User: One face of a metal ABC transporter ATPase from Burkholderiaceae is built mostly from strands, with nonpolar side chains lying beside acidic and basic ones. How can a nanobody cover the greasy parts while giving the charges suitable partners?

Target: MGVGMQIAYLGFAGSAALEAEAGAQLVRLDRFRALISGCHLAIEALHTGNGRRAYDVRLDLITRGNELRPVQRCVGEDAKEAMCRAFTEAERALLALQNGQGKGTAATSPALEPGPHAHH

Starting nanobody: QLQLQESGPGLVKPSETLSLTCTVSGGSISDQDAAWGWIRQPPGKGLEWIGHIWYNGIAFFEPSLENRVTISVDTSKNQFSLKLSSVTAADTAVYYCARFDHRTPEEHRGQGTLVTVSS

Co-folded model of the target and the binder:
Amino acid sequence: MGVGMQIAYLGFAGSAALEAEAGAQLVRLDRFRALISGCHLAIEALHTGNGRRAYDVRLDLITRGNELRPVQRCVGEDAKEAMCRAFTEAERALLALQNGQGKGTAATSPALEPGPHAHH
Amino acid sequence: QLQLQESGPGLVKPSETLSLTCTVSGGSISDQDAAWGWIRQPPGKGLEWIGHIWYNGIAFFEPSLENRVTISVDTSKNQFSLKLSSVTAADTAVYYCARFDHRTPEEHRGQGTLVTVSS
Repeated sequence: MGVGMQIAYLGFAGSAALEAEAGAQLVRLDRFRALISGCHLAIEALHTGNGRRAYDVRLDLITRGNELRPVQRCVGEDAKEAMCRAFTEAERALLALQNGQGKGTAATSPALEPGPHAHH
Repeated sequence: QLQLQESGPGLVKPSETLSLTCTVSGGSISDQDAAWGWIRQPPGKGLEWIGHIWYNGIAFFEPSLENRVTISVDTSKNQFSLKLSSVTAADTAVYYCARFDHRTPEEHRGQGTLVTVSS
């Protein structure tokens, strides 16, 4: 398997069903194994007041260059659905990274292209 | 407003423990939207993530370093720290502390501090 995953739970013990879902979601990232070596998935049960329960899903990607790229956290009352959204965001980030690499000629020059851009 | 400042010795002898502290100002280390961690850049190489820790104590570490790395948080001082044991020349690098924002995915780094492992 080209992409590893570490999972941590806080505020609840997780479940076999949730572990299975995490594994299924990880398959979505396998096609990007040339770009990443792993990811970290943290799921926290939250008290939202008035007894309602929510889950905060946080995902980080580890690139082949050993760079950590955070993914926008996703919160929801259904942990599996929030996880799915987090992995969708991860795919978007990886697709953008893949497109930014291009087939580059790679001369490692960080070409500071004149004046682009700069929308901040 | 947010500032991260590394501190610690710039020279460490082989086999000893590298120890650095990051002081956070203009923000709280207990921020639920953030993880706090360490990155390094060895000479002539790219950045390498070392590990990070959340406000609630969940921590993740680069697997090849996991046996040598400790990250600790002192909420009363708004600081977090790195200890890397059994260092060799391969651990010479510029070390940065960082905040990884998960609300608007961004990384914010300190200035960095060079640590040289040398006899």

Model: Initially, binder W49, I58, F60, F100 and P105 cover largely nonpolar surface, while binder D33, H52, Y55, N56 and H102 meet charged groups. Numbering is sequential along each chain, with no antibody scheme. All structures and outcomes here are computed predictions, with no lab measurement behind them. Each mutant is compared with the template, the best design so far.

User: What does F to V at binder position 61 do?

Model: It gives a large predicted gain, and this mutant becomes the template. Both side chains at this CDR2 position only graze target Q6, so direct contacts do not explain the gain.

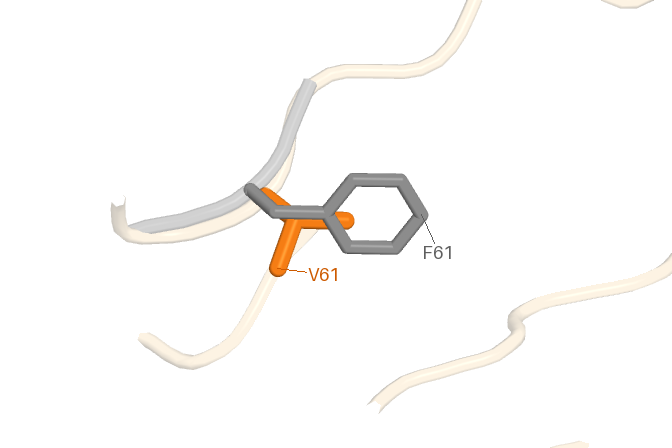
F to V at position 61, with the old side chain gray and the new orange; target residues, blue in close-ups, are too distant to appear here. Each close-up shows one of several predicted models, with close polar atoms joined by dashes; the text counts only contacts that most of the models share.

User: And Q to D at position 32 with H to R at position 102?

Model: The pair is predicted to bind far worse. In the template, Q32 in CDR1 only brushes target R58 and R73. H102 in CDR3 hydrogen-bonds to target D60, rests against D60 and P70, and pairs its backbone with that of R73. The mutant cannot be placed reliably. Position 102 has more to lose, but this pair cannot separate the effects.

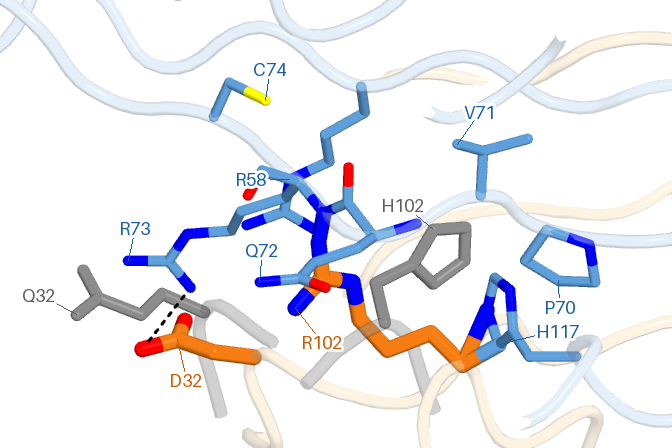
Q to D at position 32 and H to R at position 102, near target R58, P70 and R73.

User: What about W to V at position 54 with F to H at position 60?

Model: This mutant scores far below the template, with no dependable binding pose. Both positions are in CDR2, where W54 lies against target R58 and F60 covers target Q6, A8, H40 and A42. Shrinking one side chain and making the other polar could each cost packing.

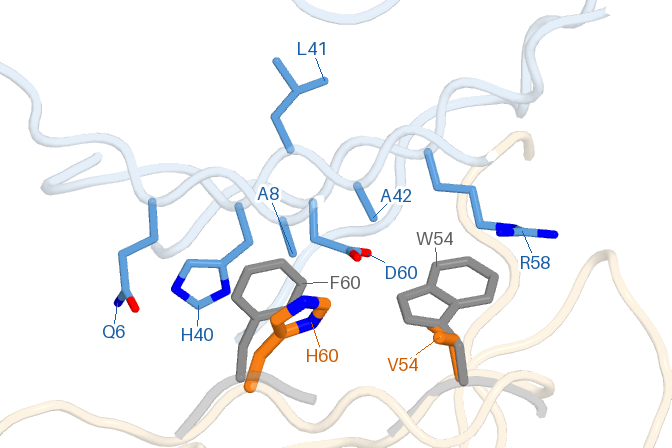
W to V at position 54 and F to H at position 60, overlaid on the template's pose near target A8, H40, A42 and R58.

User: Then F to N at position 60 alone?

Model: That is expected to reduce affinity sharply, and no convincing complex emerges. The small side chains of target A8 and A42 probably leave a flat floor for a phenyl ring, which a short, polar amide would cover poorly.

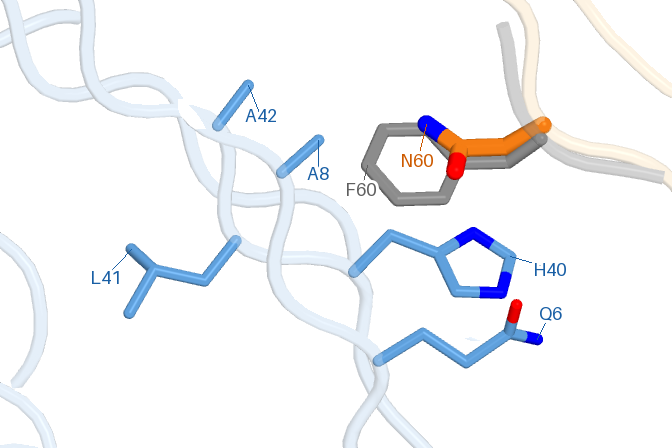
F to N at position 60, overlaid on the template's pose near target Q6, A8, H40 and A42.

User: How does H to E at position 102 fare?

Model: It is a large predicted loss. The mutant's placement is uncertain, but a carboxylate where histidine bonds to target D60 would plausibly set two negative charges against each other.

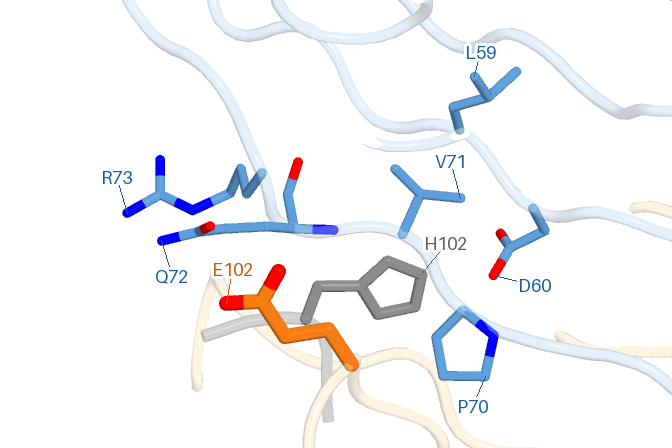
H to E at position 102, overlaid on the template's pose near target D60, P70 and R73.

User: What happens with Y to R at position 55?

Model: The substitution is predicted to be very harmful. In CDR2, tyrosine's hydrogen bond to target E44 becomes a salt bridge. Binder Q32 and H102 gain contacts with target R58, and binder W54 replaces I58 against target A42. These shifts do not readily explain the loss, but they show that a new salt bridge need not improve a design.

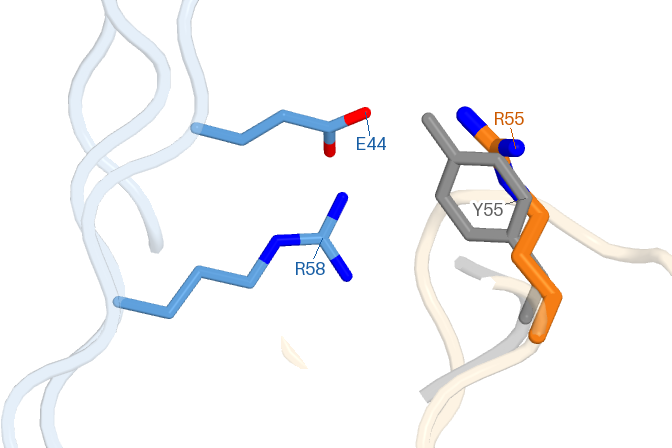
Y to R at position 55, beside target E44 and R58.

User: And Q to W at position 32?

Model: It scores far below the template. Glutamine hardly reaches target R58 and R73, and the tryptophan mutant has no reliable pose. The bulky ring may disturb CDR1, though the contacts cannot confirm that.

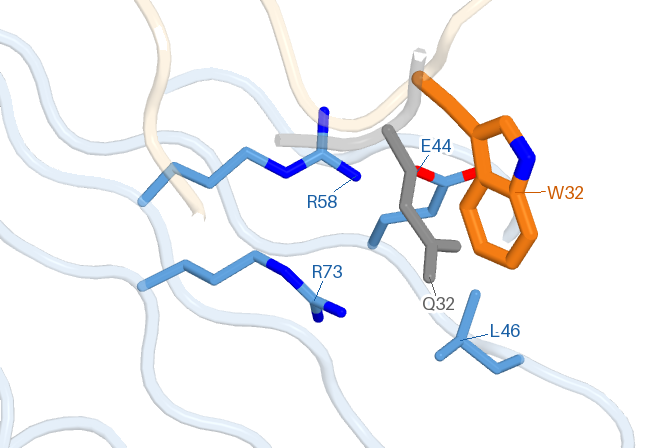
Q to W at position 32, near target E44, L46, R58 and R73.

User: What about N to T at position 56?

Model: This is predicted to be helpful, and T56 joins V61 in the template. The CDR2 threonine still touches target L10, but the hydrogen bonds from binder N56 and Y55 to target E44 both disappear. Its methyl group may suit the neighbouring leucine, and those bonds may offer little over bonds to water.

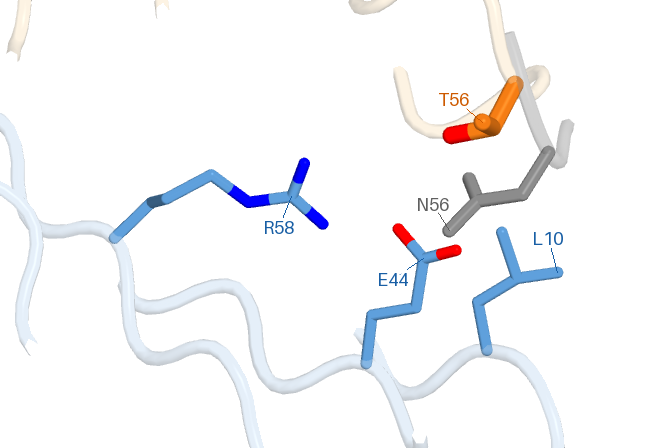
N to T at position 56, near target L10, E44 and R58.

User: How about I to G at position 58 with F to Y at position 100?

Model: Together they are expected to enhance affinity, and both enter the template. In CDR2, isoleucine's packing against target L10 and A42 gives way to glycine's faint contact with A8 and L10. In CDR3, tyrosine covers target L68 and P70 as phenylalanine does.

Elsewhere, binder H52 gains packing against target D60, and binder F60 against target I7. Binder T56 leaves target L10, and binder W49 loses a backbone hydrogen bond to target N66. Glycine may let CDR2 settle differently, but neither substitution can be credited alone.

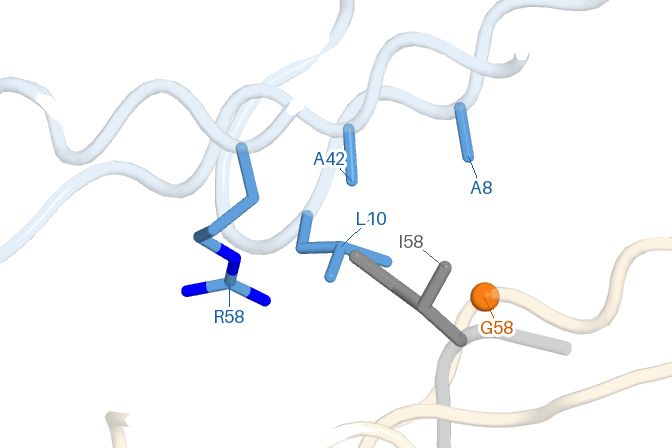
I to G at position 58, near target A8, L10, A42 and R58.

User: What does D to Y at position 33 do?

Model: A large predicted loss follows. The CDR1 aspartate forms a salt bridge with target R73. Tyrosine instead hydrogen-bonds to that arginine and leans on it, while binder H102 loses its packing there. Neutral contacts apparently do not make up for the charge pairing.

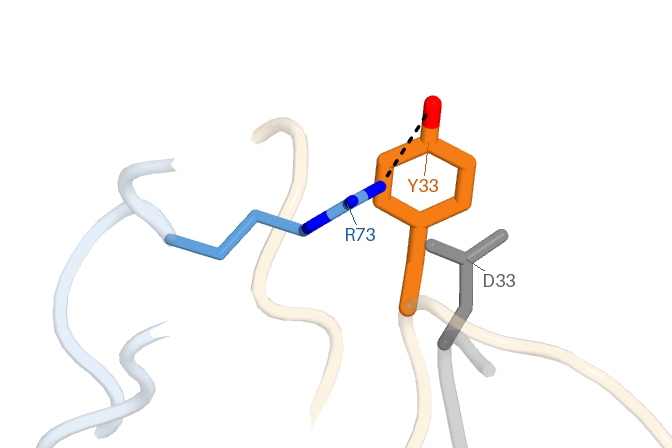
D to Y at position 33, beside target R73.

User: And H to N at position 52?

Model: The mutant is predicted to bind much worse. This CDR2 histidine sits against target H40, D60 and L68 and hydrogen-bonds to D60. Asparagine keeps only the L68 contact, probably because it is too short to span the polar and nonpolar partners.

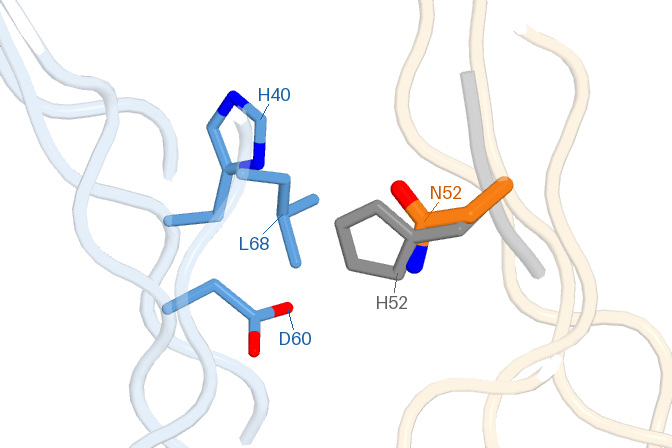
H to N at position 52, among target H40, D60 and L68.

User: What about D to F at position 101 with P to M at position 105?

Model: This CDR3 pair is predicted to be very harmful. Binder position 101 only skims target P70 either way. Proline covers target P70, V71 and Q72, whereas methionine keeps just the latter two. Binder H102 also loses its backbone hydrogen bond and packing with target R73. That suggests an altered loop shape, which either substitution could cause.

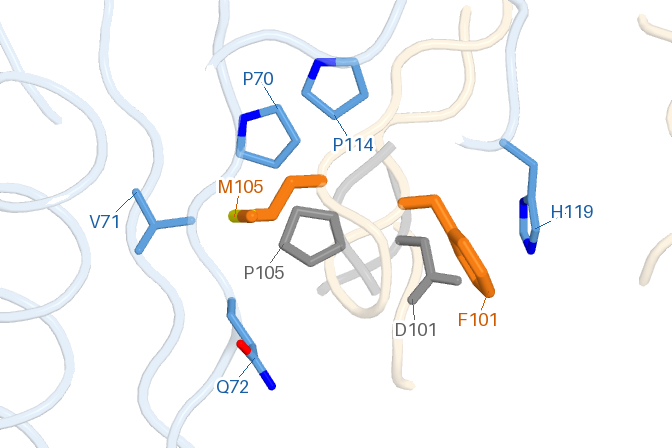
D to F at position 101 and P to M at position 105, near target P70, V71 and Q72.

User: And T to Q at position 56 with D to L at position 101?

Model: The mutant scores below the template. Glutamine retains the hydrogen bond that T56 makes to target E44 in the current template, but loses the packing against it. Leucine, like aspartate, scarcely meets target P70. Binder Q32 gains a backbone hydrogen bond to target R58, and packing against target R73 passes from binder H102 to D33. Which substitution is responsible stays unresolved.

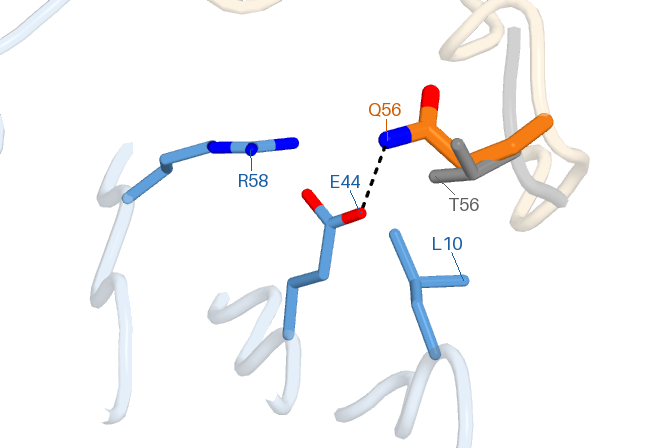
T to Q at position 56, near target L10, E44 and R58.

User: How does Y to M at position 100 fare?

Model: It is expected to reduce affinity. Both side chains touch target L68 and P70, so the contacts alone give no reason. A rigid ring may cover that surface better than a flexible chain.

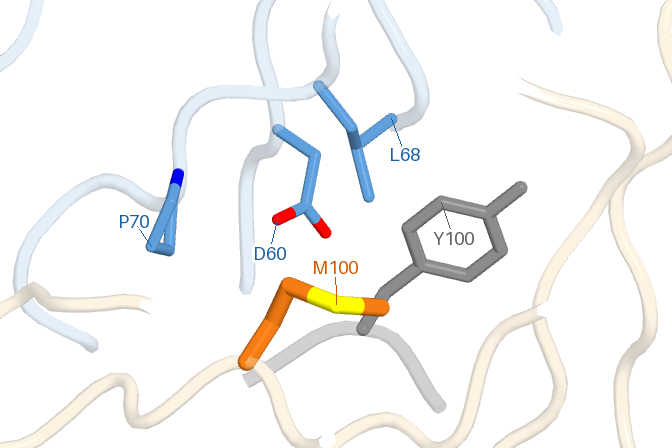
Y to M at position 100, near target D60, L68 and P70.

User: What about H to R at position 102 on its own?

Model: It is a large predicted loss even with binder Q32 unchanged. Histidine now fits against target D60, P70 and R73, and the mutant yields no trustworthy pose. Arginine could in principle pair with D60, so size and shape probably matter here as well as charge.

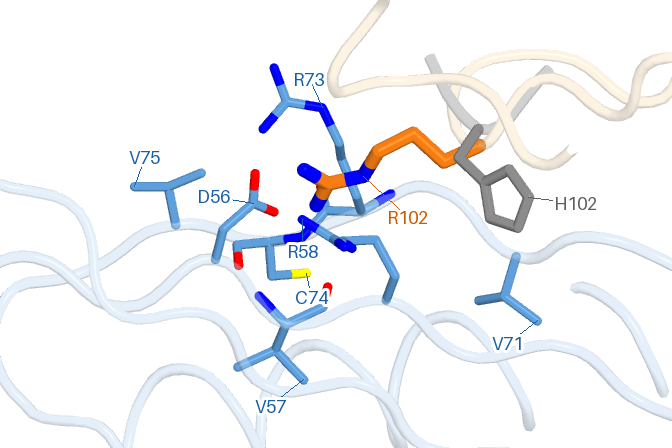
H to R at position 102, overlaid on the template's pose near target D56, R58, V71 and R73.

User: And H to E at position 102 in this template?

Model: Again it is predicted to bind far worse, with no dependable placement. Repulsion from target D60 remains plausible, and glutamate, like arginine, lacks the compact ring that seems to fit beside target P70.

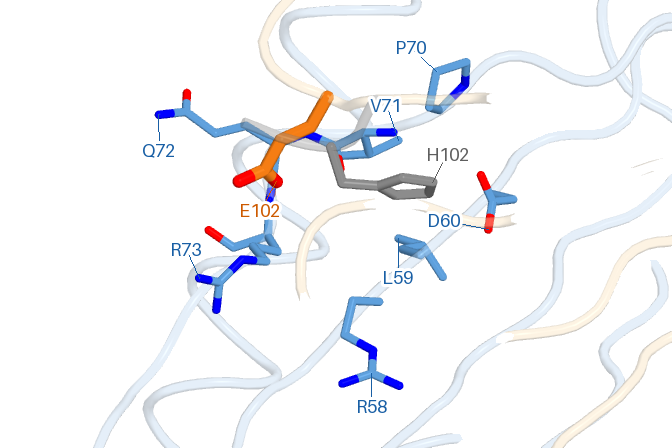
H to E at position 102, overlaid on the template's pose near target R58, D60, P70 and R73.

User: Which design is best overall?

Model: The one carrying V61, T56, G58 and Y100 scores far above the start and has a confidently predicted interface.

Its sequence: QLQLQESGPGLVKPSETLSLTCTVSGGSISDQDAAWGWIRQPPGKGLEWIGHIWYTGGAFVEPSLENRVTISVDTSKNQFSLKLSSVTAADTAVYYCARYDHRTPEEHRGQGTLVTVSS

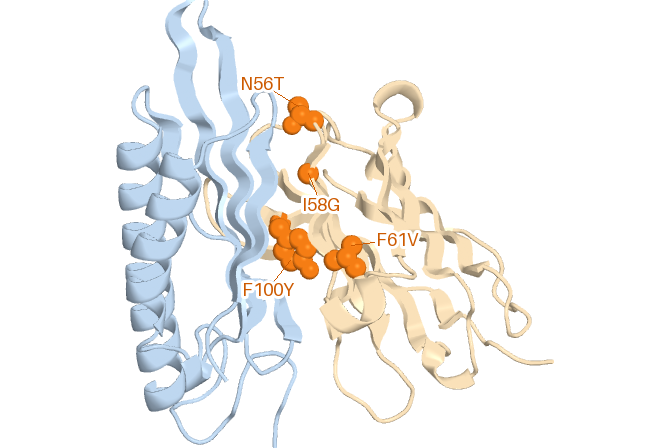
The whole final complex, with the target pale blue, the binder pale orange and side chains that differ from the start as orange spheres.

User: What does this target want from a binder?

Model: The predictions favor aromatic cover, with binder F60 over target A8, H40 and A42, and binder Y100 over target L68 and P70. Binder W49 lies on target H40, I62 and L68, W54 on target R58, and P105 on target P70 to Q72, though no mutant isolates these three.

For the charged groups, they favor binder histidines at 52 and 102, both bonding to target D60, and binder D33 opposite target R73. They also prefer valine at binder position 61 and threonine at 56, with glycine at 58 supported only alongside Y100.

In the binder, they argue against a small polar residue at 60, arginine or glutamate at 102, asparagine at 52, tyrosine at 33, methionine at 100 and tryptophan at 32. Arginine at 55 is disfavored too, despite its modelled salt bridge.